Side-chain swaps in a minibinder against a tail assembly chaperone

The target is a tail assembly chaperone from unclassified Caudoviricetes: MAFNVINMKHREAPDVWLHIKDENNEPMYADDKKKKPVRIKFKSIHGDVFRKAFLKMQVRLSRLKEGKQKEYEELAKEESELDFEKVEQDIMNVFMQSEDLAIDFITEMAIDWEGFFDENGKPLEFEPDILHYAVSQIENYHLKNQIREAFKDAEAFTIA

The starting binder is: MDEVRDKFLDRFISFFKRKTDKLSPRKQVKRVVKLFEKVHIFLFDSWWYDDDELERLFEEMLKQ

Here is the predicted structure of the unmutated complex.
Amino acid sequence: MAFNVINMKHREAPDVWLHIKDENNEPMYADDKKKKPVRIKFKSIHGDVFRKAFLKMQVRLSRLKEGKQKEYEELAKEESELDFEKVEQDIMNVFMQSEDLAIDFITEMAIDWEGFFDENGKPLEFEPDILHYAVSQIENYHLKNQIREAFKDAEAFTIA
Amino acid sequence: MDEVRDKFLDRFISFFKRKTDKLSPRKQVKRVVKLFEKVHIFLFDSWWYDDDELERLFEEMLKQ
């Protein structure tokens, strides 16, 4: 595998940890002695997996916009009266679908976690769908926002 | 939904309606097509900016 002499072998960017912070921006721990951090492992923002998934999300956002633009361009041919309530609803729907795409992207980039526990105090095995649910809840806005912010700043991560 | 984005959406829609409701139907639809382009740029940029930067960017868009 490593003998492809003509191509620069693309080194895989290492997976990275995000130490999750509470609402006071203090690093969270699962234990009183602060030896078990609450953290999520992600694909690196410098990796090909991340770049391809981010591009895919951007293309989907562009298609949402283009779909609505085409709809209104057809209305222009008919000189239809503009319904501002429909425009508002269409904008709200684009924002909502954009949020869903962003949450999908976050959960696609997540590959593991530590410091999460079930109702019985047993370590919760990483499940993308559980993370997806968690970041979808309005009360967990701080979790979603800190992940989004971390994706802008490699210094937020440590190498796994 | 991001509460900051909801707040800006309300202001953006109000501004858009105020600027658009007196135009002819054809010009109104052209403004809507442009609106979706601006919304796309805003949503695209929101992944790279924190809430304060997004607020500033949104205010700049409203001055157009």
């Amino acid at each position: 595998m490593a003998f492809n002499v003509i191509n620069m072998k693309h080194r895989e960017a290492p997976d990275v940890w995000l130490h999750i912070k509470d609402e006071n921006n203090e690093p969270m721990y699962a234990d009183d002695k602060k030896k078990k951090p609450v953290r999520i492992k992600f694909k690196s923002i410098h990796g090909d997996v991340f770049r391809k998934a981010f591009l895919k999300m951007q293309v989907r956002l562009s298609r949402l916009k283009e779909g609505k633009q085409k709809e209104y361009e057809e209305l222009a041919k008919e000189e239809s009266e503009l319904d501002f309530e429909k425009v508002e609803q269409d904008i709200m729907n684009v924002f909502m679908q954009s949020e869903d795409l962003a949450i999908d992207f976050i959960t696609e980039m997540a590959i593991d976690w530590e410091g999460f526990f079930d109702e019985n105090g047993k370590p919760l095995e990483f499940e993308p769908d559980i993370l997806h649910y968690a970041v979808s809840q309005i009360e967990n806005y701080h979790l979603k926002n800190q992940i989004r912010e971390a994706f802008k700043d490699a210094e937020a991560f440590t190498i796994a | 939904m991001d509460e900051v984005r909801d707040k800006f959406l309300d202001r953006f829609i109000s501004f858009f309606k105020r600027k658009t409701d007196k135009l002819s139907p054809r010009k109104q639809v052209k403004r809507v097509v442009k609106l979706f382009e601006k919304v796309h740029i805003f949503l695209f940029d929101s992944w790279w900016y924190d809430d304060d930067e997004l607020e500033r960017l949104f205010e700049e868009m409203l001055k157009q």

All structures and changes in binding described here are computed predictions rather than measurements.

1. Under Q28M, binding to the target is predicted to be worse. The binder's Q28, in helix 2, rests against target L82. Methionine replaces its polar amide with a nonpolar chain, but the variant cannot be placed reliably on the target, so the cause is uncertain. The starting binder remains the working design.

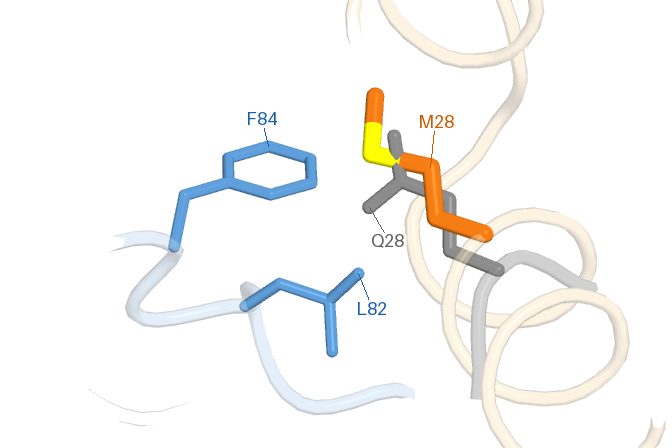
Q28M beside target L82 and F84, with the old side chain gray, the new one orange and target residues blue. Each close-up shows one of several predicted models, with close polar atoms joined by dashes; the text goes by what most predictions agree on, which may be fewer bonds.

2. For F44I, the model expects binding to rise sharply. Both side chains meet target Q58 from helix 2. Elsewhere, binder S46 gains hydrogen bonds to target R148 and K152, and binder F16 reaches target V87, while binder W47 leaves target I106. The smaller side chain may let the helix settle more favorably. F44I enters the working design.

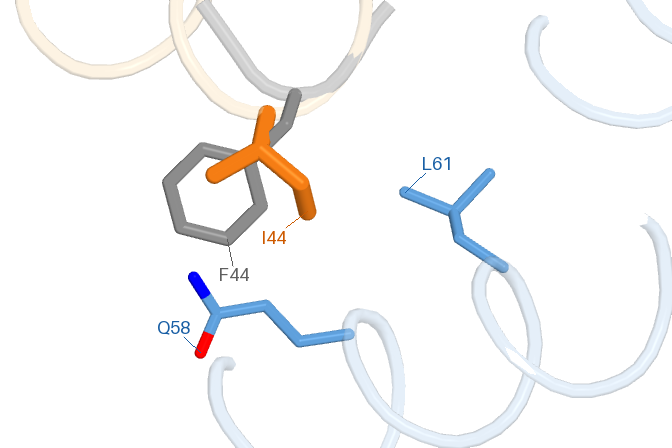
F44I with target Q58 and L61.

3. Assuming the binder acquires Q28Y, the complex is predicted to be much less stable. A bulky ring replaces the glutamine next to target L82, and again no trustworthy arrangement emerges. The site may suit glutamine's size and polarity, though there are no contacts to confirm this. Q28 stays.

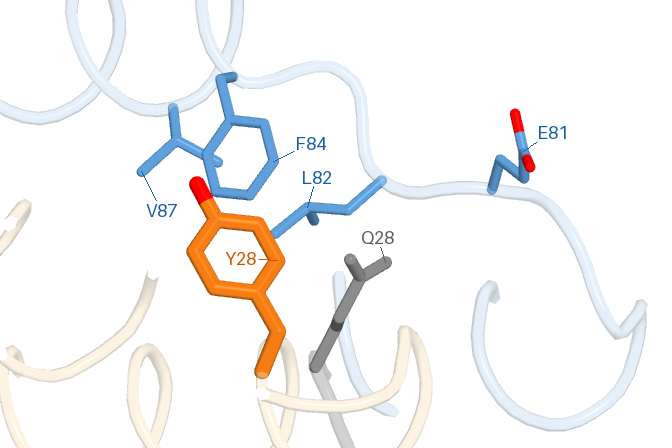
Q28Y laid onto the earlier design's pose, with target E81, L82, F84 and V87.

4. Under I13L, F16E and D51E together, predicted binding is worse. In helix 1, position 13 moves from target E88 to I91, and position 16 gives up packing against target L82, F84 and V87, only grazing F84. In helix 3, position 51 leaves the like-charged target E149. Putting a charge against a hydrophobic patch is the likeliest cost, although F16E is not tested alone. None is kept.

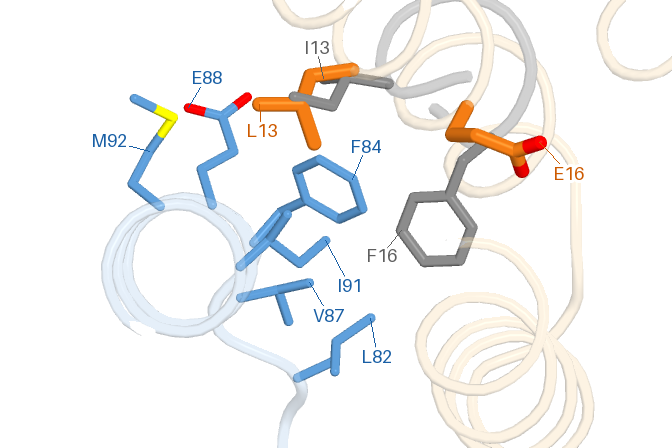
I13L and F16E with target L82, F84, V87, E88 and I91.

5. For V32A, the model expects binding to rise. Valine in helix 2 touches target Y72 and L82, whereas alanine keeps only Y72. The contacts do not explain the gain, but alanine favors a helix more than valine does and may fit more easily beside the ring. V32A joins the working design.

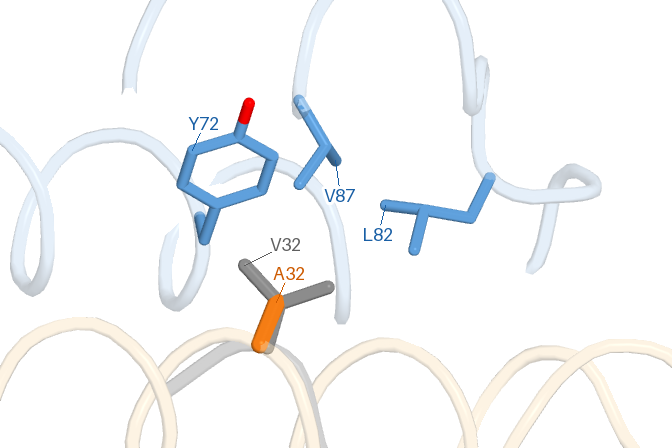
V32A with target Y72, L82 and V87.

6. Assuming the binder acquires P25K, the modelled complex is less stable. Proline, near the start of helix 2, lies against target S80 and E81, and lysine retains only E81. New contacts elsewhere, including a salt bridge from binder D2 to target K144, do not compensate. Proline's rigidity may help shape this end of the helix, and P25 stays.

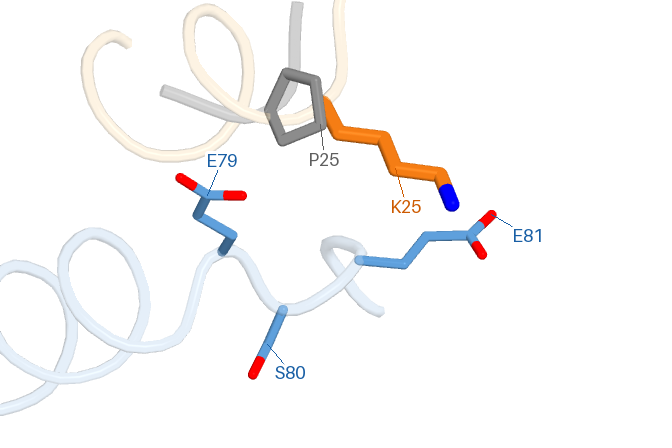
P25K with target E79, S80 and E81.

7. Under W47F, binding is predicted to be far worse. The tryptophan, late in helix 2, nestles among target F54, M57, A102, F105 and R148. The smaller ring loses F105 and R148, and binder S46 also loses its hydrogen bond to that arginine. This local loosening may account for the drop, and the swap is set aside.

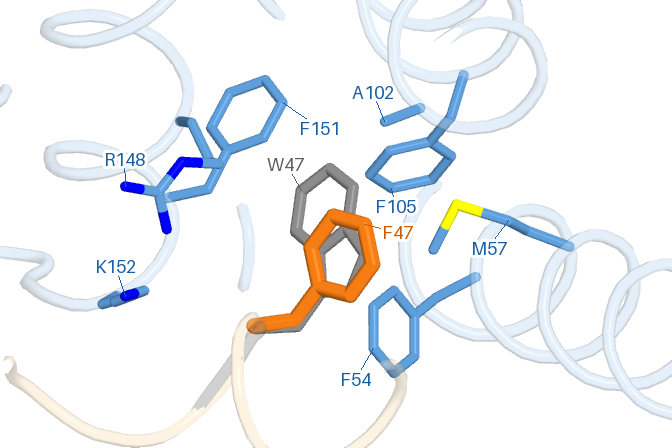
W47F with target F54, M57, A102, F105 and R148.

8. For D2N, V29K and W48Q together, the model expects binding to rise. In helix 2, V29 touches target Y72 and A76. Lysine instead lies along target L75, A76 and L82, hydrogen bonding to the backbone of L75, E78 and S80 and to the S80 side chain. Binder N2, in a loop, stays marginal, and position 48 in helix 2 gives up target F54. Lysine's amine plausibly suits the exposed carbonyls where a target helix ends, but its contribution is not isolated. All three swaps are carried forward.

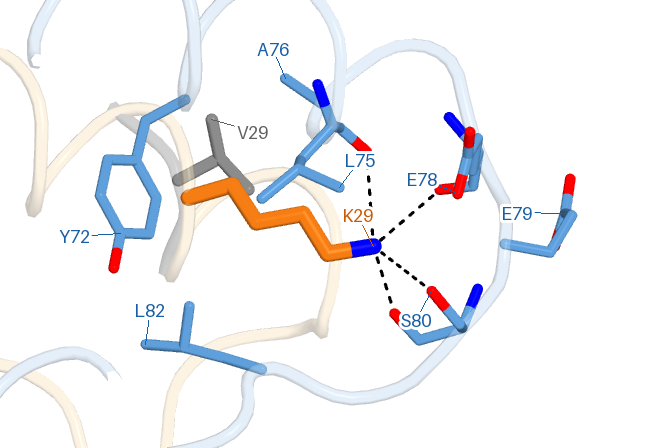
V29K with target Y72, L75, A76, E78, S80 and L82.

9. Assuming this updated binder acquires P25K, the complex is expected to be much less stable. Either residue touches target E81, but helix 1 contacts rearrange, with binder L9 leaving target I91 and binder F16 leaving target L82. A second loss points more to proline's backbone geometry than to any one contact. P25 is retained.

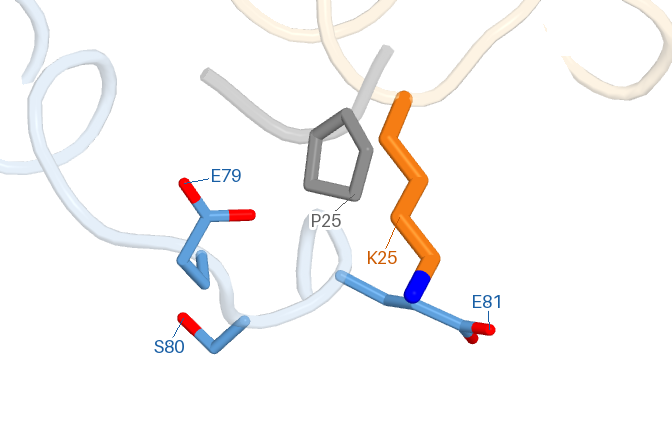
P25K beside target E79, S80 and E81.

10. Under L43W, computed binding is worse. Leucine in helix 2 sits against target F95 and S98, and tryptophan adds target L61, E99 and A102. However, binder F12, H40 and I44 lose target F95, S62 and Q58, respectively. The large ring seems to win its contacts at the expense of other side chains, and L43 stays.

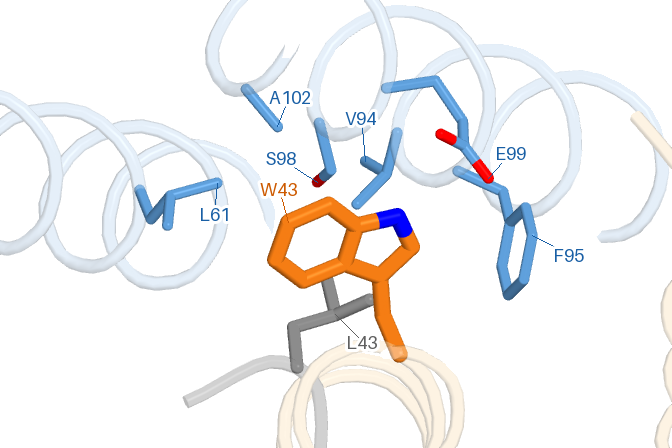
L43W with target L61, F95, S98, E99 and A102.

11. For Q28L, A32W and D50Q together, the model expects binding to fall steeply. Position 28 trades target L82 for D83 and V87. Binder W32 hydrogen bonds to target Y72 and extends to V87 and I91, while Q50, in a binder loop, bonds to the backbone of target K152. Despite these additions the binder shifts, perhaps pushed by the tryptophan, though the effects cannot be separated. The working design is unchanged.

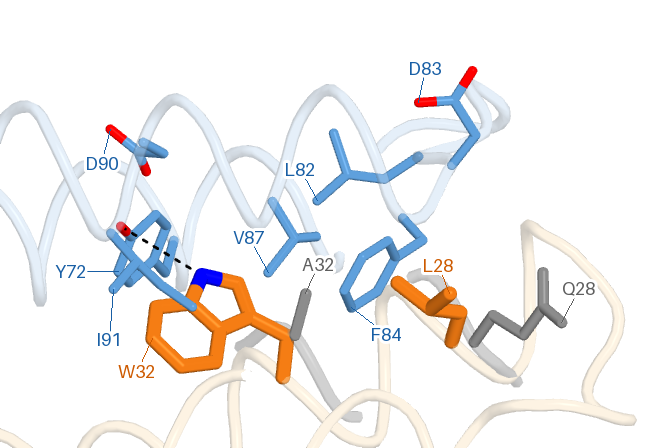
Q28L and A32W, with the old binder laid onto the new pose, near target Y72, L82, D83, F84, V87 and I91.

12. Assuming the binder acquires F36M, the predicted complex is far less stable. The phenylalanine, midway along helix 2, fits among target K68, Y72, D90, I91 and V94. Methionine exchanges V94 for V87, the binder changes position, and helix 1 contacts reshuffle. A flexible chain probably cannot brace this site as the flat ring does. F36 remains.

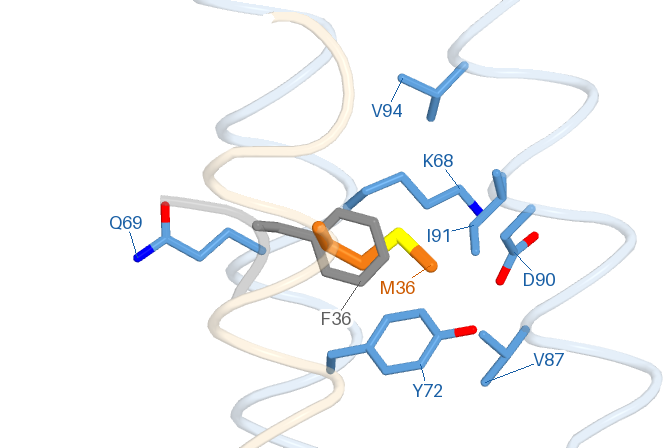
F36M with target K68, Y72, V87, D90, I91 and V94.

13. Under V39I, predicted binding is essentially unaffected. This helix 2 position keeps target F95 and adds target I91, while binder K17 moves from target F84 to E88. There appears to be room for another methyl group but little reward for it, so the working design keeps valine.

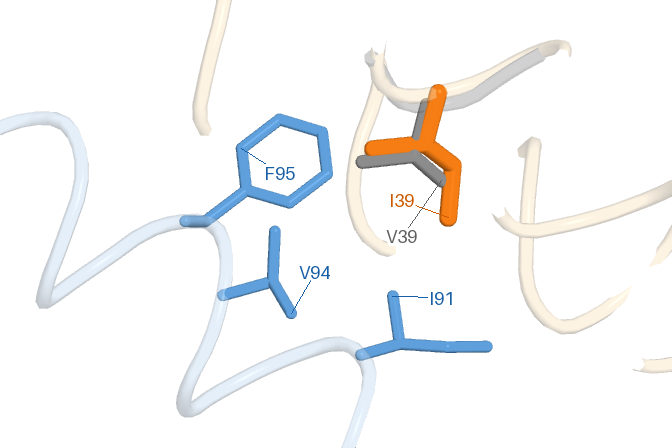
V39I with target I91, V94 and F95.

14. For V33I, the model expects binding to hold. Both branched side chains lie against target Q69, Y72 and E73 from helix 2, and the backbone hydrogen bond to Q69 persists, which may explain the tie. Binder K29 loses a hydrogen bond to target S80 without evident cost. The swap is not adopted.

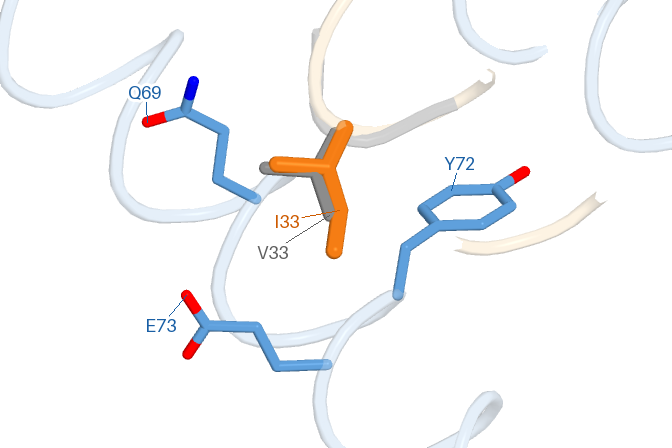
V33I with target Q69, Y72 and E73.

15. Assuming the binder acquires E37S, the complex is predicted to be much less stable. Glutamate in helix 2 forms a salt bridge with target K65 and a hydrogen bond with target Q69. Serine, short and neutral, only brushes Q69, and binder V33 loses its bond to that residue too. Both reach and charge probably matter here, and E37 stays.

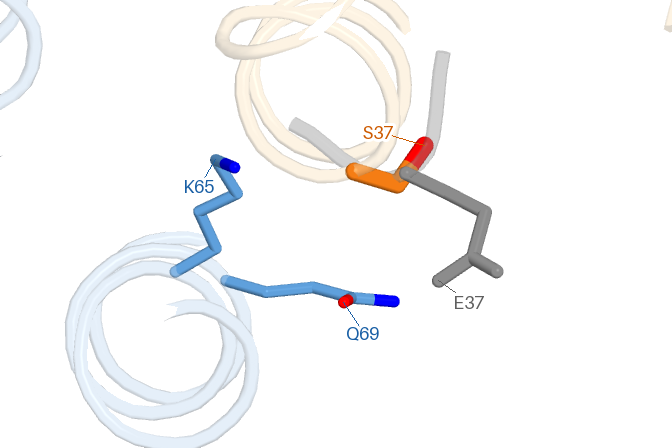
E37S with target K65 and Q69.

16. Under R26K, modelled binding is about the same. Either side chain, early in helix 2, makes only glancing contact with target A76. Exchanging one positive residue for another at the rim seems to matter little, and the working design keeps arginine.

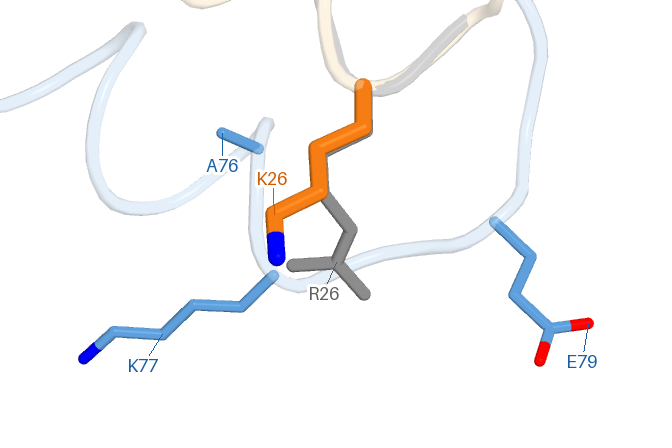
R26K with target A76, K77 and E79.

17. For W47F on the present working design, the model expects binding to hold. Phenylalanine again loses target F105, but now it keeps target R148, and the hydrogen bond from binder S46 survives. The contrast with variant 7 suggests that contact with this arginine matters more than contact with F105, and that a swap's effect depends on the surrounding sequence. W47 is retained.

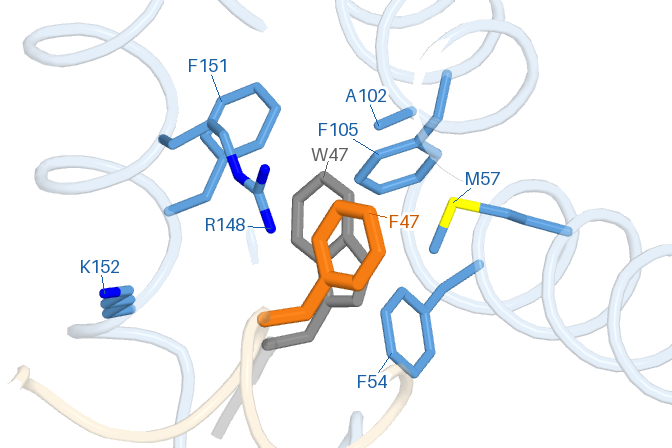
W47F among target F54, M57, A102, F105 and R148.

18. Assuming the binder acquires F12I, R26H and F36Y, the complex is expected to be far less stable. Position 12 in helix 1 loses target F95, while binder H26 gains a hydrogen bond to the backbone of target A76. Position 36 picks up target Q69 but loses D90 and V94. The added hydroxyl may fit poorly, and the missing helix 1 ring may also hurt, but neither is tested alone. None is kept.

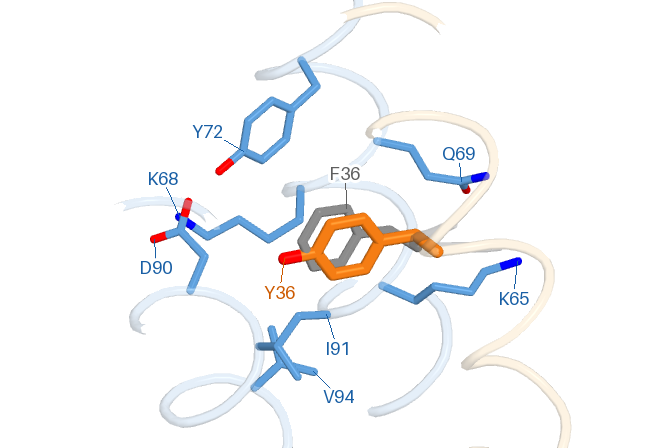
F36Y with target K68, Q69, Y72, D90, I91 and V94.

The best design is variant 8, which carries D2N, V29K, V32A, F44I and W48Q and is predicted to bind far better than the start, with a confidently modelled interface: MNEVRDKFLDRFISFFKRKTDKLSPRKQKKRAVKLFEKVHIFLIDSWQYDDDELERLFEEMLKQ

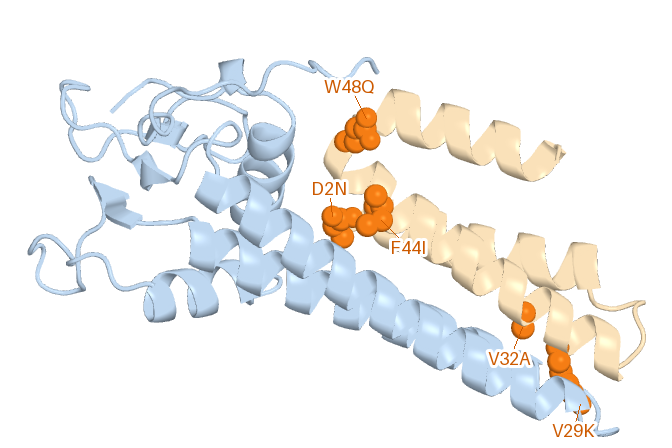
The whole final complex, with the target pale blue, the binder pale orange and the side chains that differ from the start as orange spheres.

The predictions favor a binder that lays a closely fitted hydrophobic face along the target's helices. On helix 2, this means phenylalanine at 36 between target Y72 and V94, moderate aliphatic side chains at 39 and 43 against target F95, and an aromatic ring at 47 near target F54 and R148, with tryptophan the safer choice. Smaller side chains do better at 32 and 44, as alanine and isoleucine. Helix 1 adds nonpolar L9 and F12 against target F95, and F16 against target L82, F84 and V87.

Around that face, the predictions favor glutamate at 37 for target K65 and Q69, serine at 46 for target R148, and probably lysine at 29 for the target backbone around E78, with binder P25 and Q28 left in place. Conservative swaps at 26, 33 and 39 are tolerated without predicted gain. They disfavor a short neutral residue at 37, methionine at 36 and a bulky ring at 43, and, less certainly, bulk at 32 or charge at 16. Extra contacts at one position are no gain if they unseat the rest of the interface.